Researcher: The target is small ubiquitin-related modifier: MSDDNSDAKPAEGSGSGDQQYIKLKVMGQDNSEIHFKVKMTTQMRKLKESYCQRQGVPINSLRFLFDGQRINDDQTPKELEMTDNDIIEVYQEQTGGGEH

The starting minibinder is: PPLNYMTEEDRQILLRAVRSGENRKEYVDYLEIAVSYLAEKHGLSERDIDILFYYIERYAEAGVARERVAERIYELMSARARAAAAAQ

Modeller: Every structure and every gain, loss or tie discussed here is a computational estimate, not a measurement.

Researcher: Binder R16 touches target Q53 near target R54, and binder K25 lies near target K46. If I introduce R16S and K25E, does binding go down?

Modeller: No, predicted binding goes up, and this becomes the running best. Neither new residue makes a steady contact, so the pair probably helps by easing repulsion between positive charges.

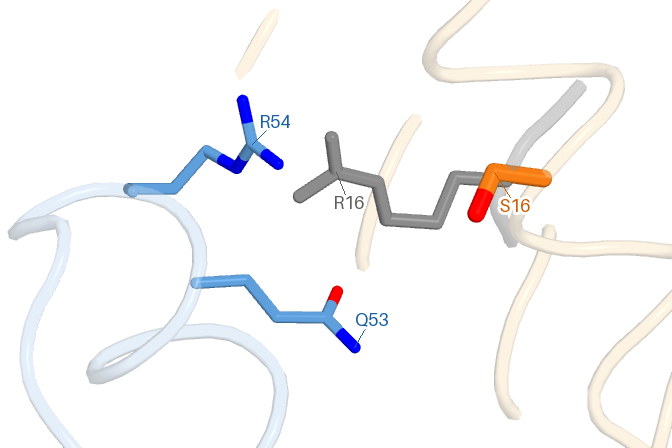
R16S with target Q53 and R54, showing the old side chain in gray, the new in orange and target residues in blue. Dashes in these pictures mark polar contacts in a single prediction; only those that persist from model to model count as bonds in the text.

Researcher: Binder Y37 rests against target I34, F36 and R54, binder F53 against target Y21 and K37, and binder R58 has no stable partner. Are Y37F, F53L and R58G expected to increase affinity?

Modeller: No, a large decrease is expected. The contact partners stay the same and don't explain it. Glycine may destabilize helix 3, but no substitution is isolated.

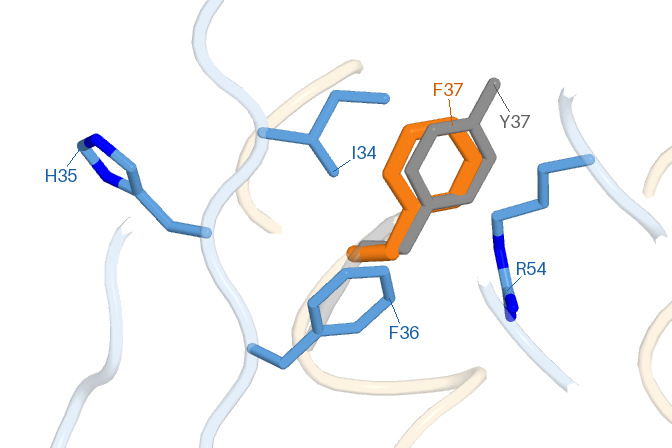
Y37F with target I34, H35, F36 and R54, the old binder overlaid on the new pose.

Researcher: Binder D29 forms salt bridges with target K39 and K46, binder E46 with target K23 and K37, and binder E57 with target K39. How would D29V, E46D and E57K change the interaction?

Modeller: They are predicted to weaken it greatly, leaving no reliable placement. Removing, shortening and reversing acidic side chains probably spoils the match to these lysines.

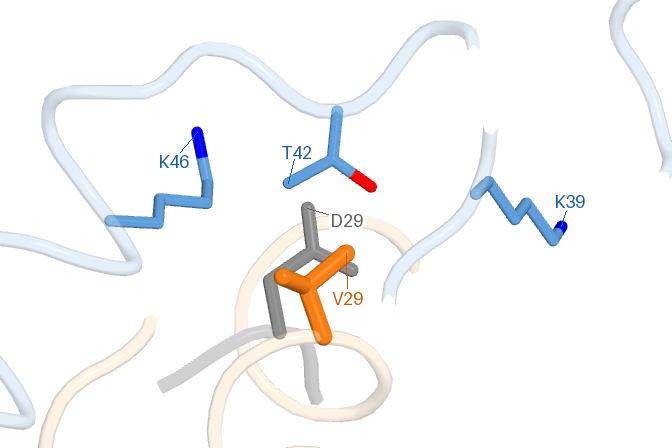
D29V with target K39, T42 and K46.

Researcher: Evaluate F53Y, at the helix 3 ring that contacts target Y21 and K37.

Modeller: It probably underperforms the running best. Tyrosine keeps target Y21 but loses K37, and binder S36 loses target F36. The added hydroxyl may fit poorly here.

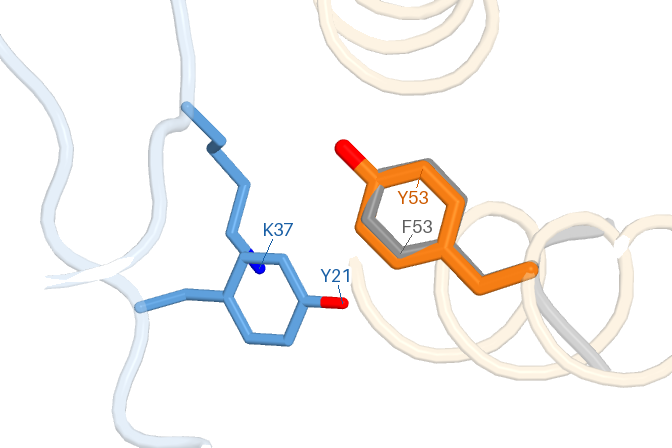
F53Y with target Y21 and K37, the old binder overlaid on the new pose.

Researcher: Binder I13 touches target R54, binder E32 hydrogen-bonds to target Y21, and binder I33 nestles against target F36, V38 and K46. Would you expect I13V, E32Y and I33V to help engagement?

Modeller: No, they are expected to hinder it severely, and no dependable binding mode emerges. Shorter valines and a bulky tyrosine may together disturb the fit.

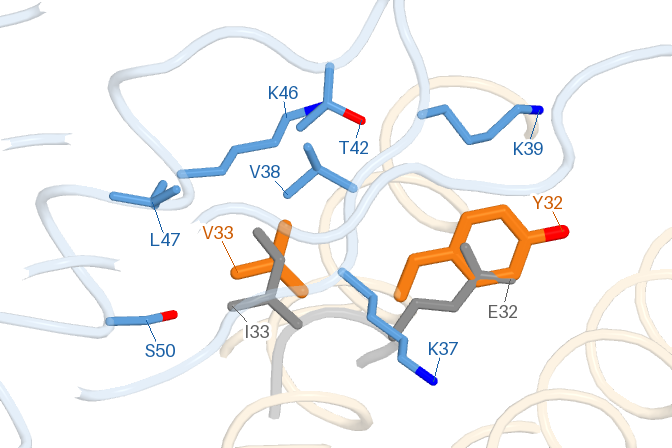
I33V and E32Y with target residues including V38, K39 and K46.

Researcher: Binder Y30, in helix 2, lies against target K46 and hydrogen-bonds to target E49. Would Y30S bind any differently?

Modeller: Yes, far more weakly in the prediction. Serine only grazes target K46, and binder D29 loses its packing and salt bridge with that lysine. The ring probably holds the lysine in place.

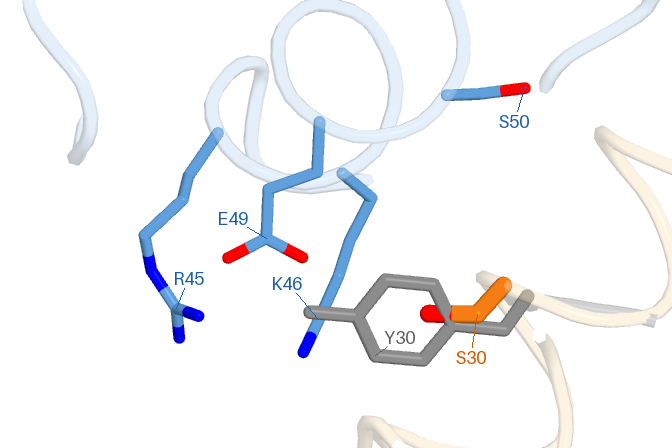
Y30S with target R45, K46, E49 and S50.

Researcher: Binder E26 pairs with target R45, binder D29 with target K39 and K46, and binder D50 with target K37. If I introduce E26Y, D29Y and D50S, does binding go down?

Modeller: Yes, predicted binding drops sharply, and the binder's position becomes uncertain. Losing so much negative charge beside a basic surface is a plausible cause.

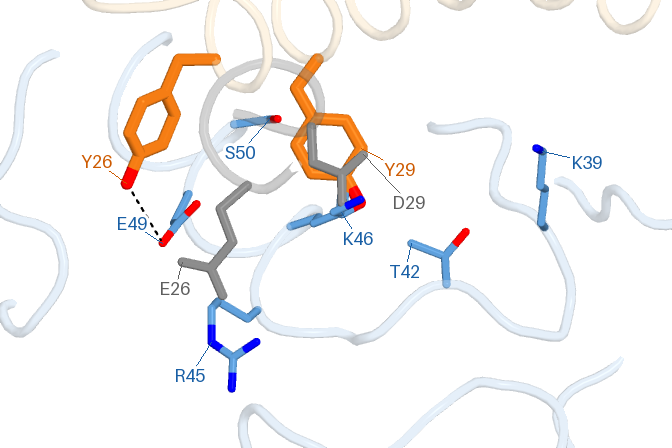
D29Y and E26Y with target residues including K39, R45 and K46.

Researcher: Binder E26 bridges to target R45, binder E40 hydrogen-bonds to target H35, and binder K41 has no steady contact. Are E26S, E40Y and K41Q expected to increase affinity?

Modeller: Yes, an increase is expected, and all three join the running best. Binder Y40 spreads over target K23, H35 and F36, and binder I33 gains target L47. Binder S26 merely brushes target K46, while binder Q41 stays free. The broader aromatic packing may explain the gain, though the substitutions share the credit.

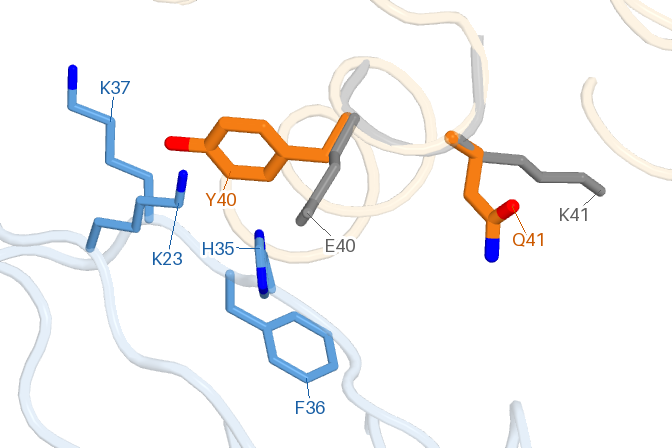
E40Y and K41Q with target K23, H35, F36 and K37, the old binder overlaid on the new pose.

Researcher: Binder I33 now contacts target F36, V38, K46 and L47, and binder Y37 covers target I34, F36 and R54. How would I33V and Y37H change the interaction?

Modeller: The modelled interaction weakens greatly. Valine loses target V38 and L47. Histidine keeps the tyrosine's partners and, like binder Q41, gains a hydrogen bond to target R54. Those bonds apparently cannot replace hydrophobic bulk.

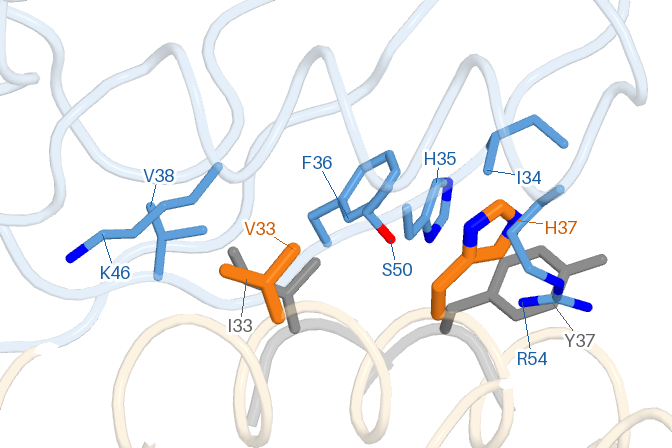
I33V and Y37H with target residues including I34, F36, V38 and R54.

Researcher: Binder S20 just reaches target Q53, and binder I49 skims target K37. Evaluate S20E with I49Y.

Modeller: This variant probably falls far below the running best. Glutamate hydrogen-bonds to target Q53 but approaches target E49, and tyrosine leans on target K37. Binder Y40 shifts from target K23 and F36 to target I34 and the E33 backbone. Repulsion and that shift may outweigh the added contacts.

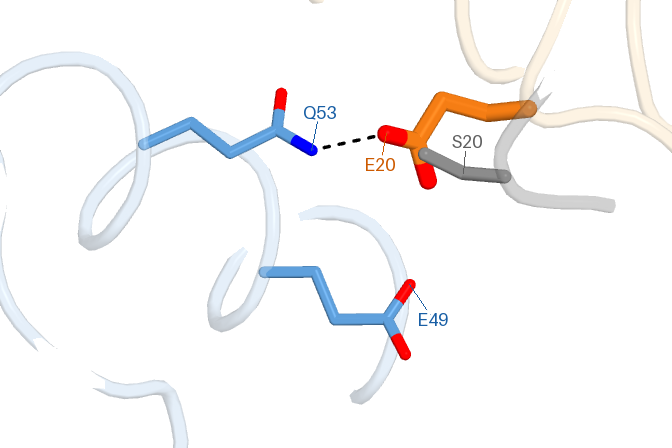
S20E with target E49 and Q53.

Researcher: Binder R68, in helix 4, has no lasting target contact. Would you expect R68E to help engagement?

Modeller: Yes, it is predicted to help, and it is carried forward. Glutamate has no steady partner either, and binder Y54 loses target P10, so contacts don't explain the gain. A more negative binder may suit this basic surface.

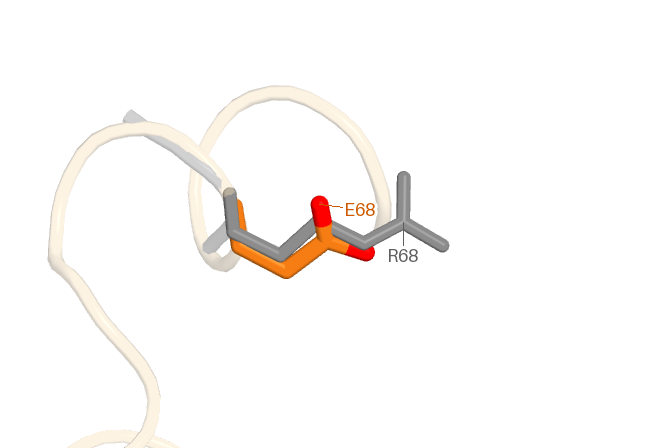
R68E, with no target residue close enough to draw.

Researcher: Binder D29 pairs with target K39 and K46, and binder E32 engages target Y21 and K39. Would D29S with E32K bind any differently?

Modeller: Yes, computed binding is much weaker, with no trustworthy arrangement. Removing one acid and reversing another likely turns attraction into repulsion near target K39.

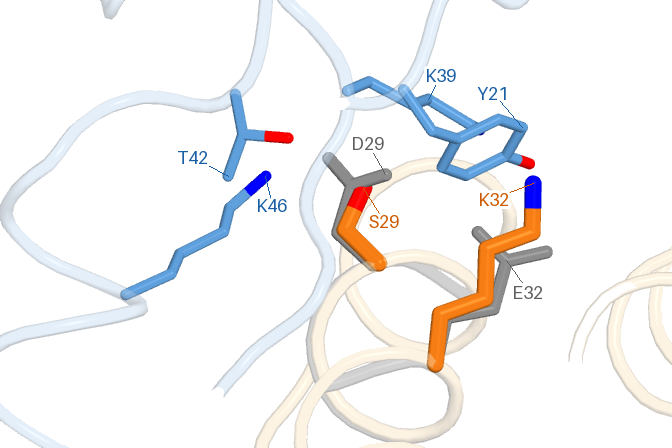
D29S and E32K with target Y21, K39, T42 and K46, the variant overlaid on the earlier pose.

Researcher: Binder D29 holds those same lysines, and binder Y40 covers target K23, H35 and F36. If I introduce D29P and Y40H, does binding go down?

Modeller: Yes, a steep drop is predicted. Proline touches target K46 without salt bridges, histidine has no stable contact, and binder E32 loses its bridge to target K39. Proline may also distort helix 2.

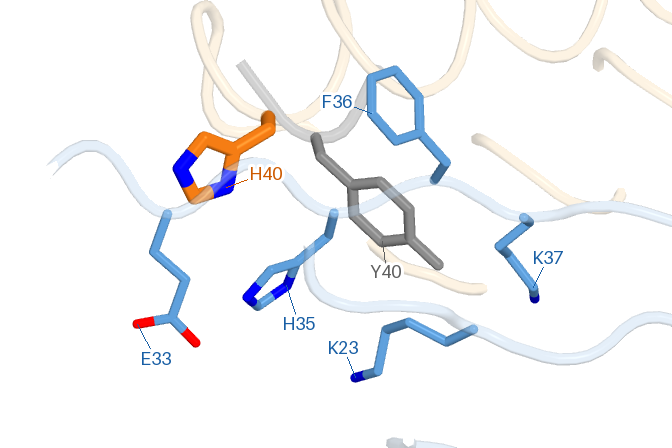
Y40H with target residues including K23, H35 and F36.

Researcher: Binder Y30 rests on target K46 and E49, hydrogen-bonding to the latter. Is Y30F expected to increase affinity?

Modeller: No, essentially no change is expected, so tyrosine stays. Phenylalanine keeps both packing partners without the hydrogen bond. Given the serine result, the ring seems to matter more than the hydroxyl.

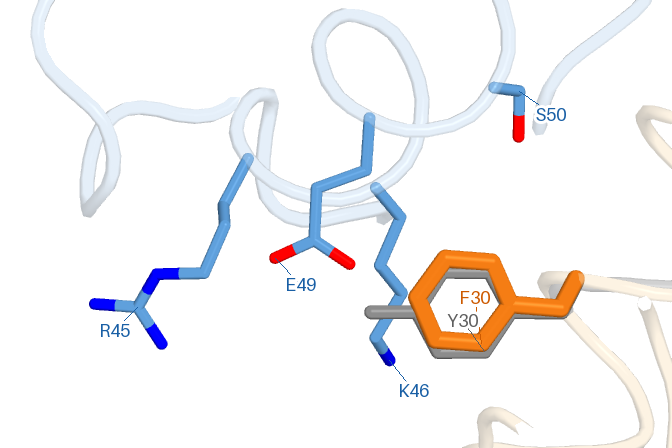
Y30F with target R45, K46, E49 and S50.

Researcher: Binder E32 touches and hydrogen-bonds to target Y21 and bridges to target K39. How would E32V change the interaction?

Modeller: The predicted strength is about the same, so glutamate stays. Valine still touches target Y21, and binder D29 gains target T42. That packing may offset lost salt bridges to target K23, K37 and K39, and binder Y40's lost contact with target F36.

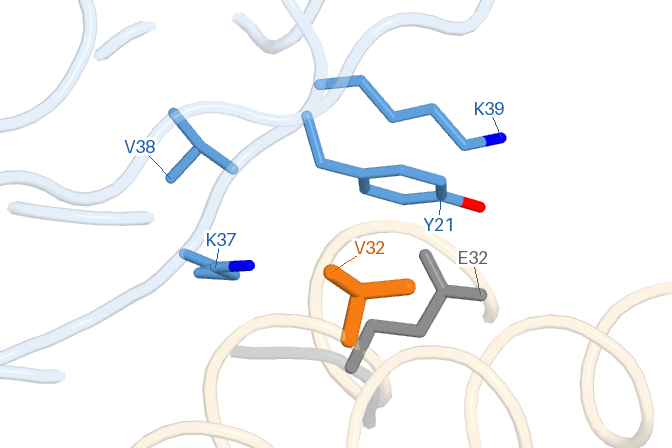
E32V with target Y21, K37, V38 and K39.

Researcher: Binder Y30 meets target K46 and E49, and binder Y40 meets target K23, H35 and F36. Evaluate Y30E with Y40W.

Modeller: It probably underperforms the running best. Glutamate still touches target K46 but sits near acidic target E49, while tryptophan loses target F36. Binder I33 also loses target L47, and binder E46 its bridge to target K23. Repulsion and poorer packing could both contribute.

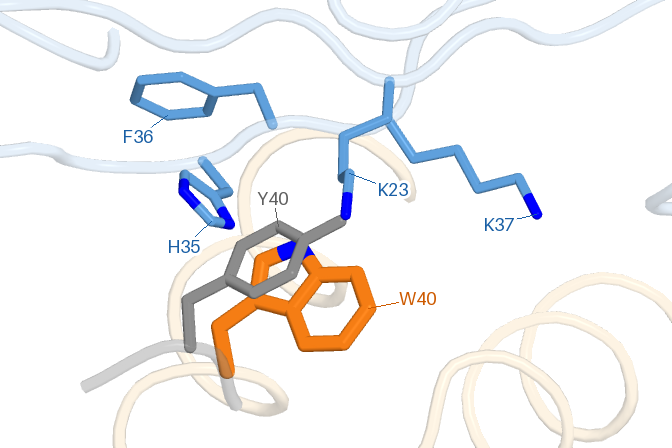
Y40W with target K23, H35, F36 and K37.

Researcher: Which design is best overall?

Modeller: The one carrying R16S, K25E, E26S, E40Y, K41Q and R68E, which is predicted to be far better than the start and has a confidently modelled interface: PPLNYMTEEDRQILLSAVRSGENRESYVDYLEIAVSYLAYQHGLSERDIDILFYYIERYAEAGVAREEVAERIYELMSARARAAAAAQ

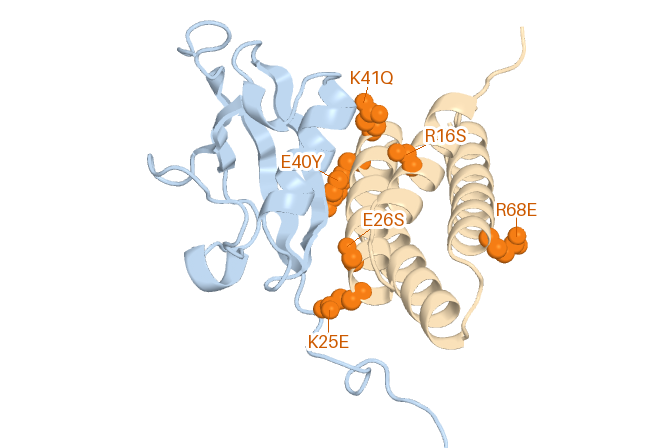
The final complex, with the target pale blue, the binder pale orange and side chains that differ from the start as orange spheres.

Researcher: What does this target want from a binder?

Modeller: The predictions favor substantial hydrophobic and aromatic side chains along binder helix 2: tyrosine or phenylalanine at 30 against target K46, isoleucine at 33 against target F36, V38 and L47, and tyrosines at 37 and 40 along the target strand spanning I34 to F36. Binder S36 hydrogen-bonds to the backbone of target K37, and binder position 53 prefers phenylalanine to tyrosine.

They also favor acids at binder 29, 46, 50 and 57, facing target K23, K37, K39 and K46, and less positive charge elsewhere. Binder position 32 tolerates valine. They disfavor shrinking the core side chains, stripping several bridging acids, and placing lysine near target K39 or acids near target E49. Many of these preferences come from combined substitutions, so individual contributions remain uncertain.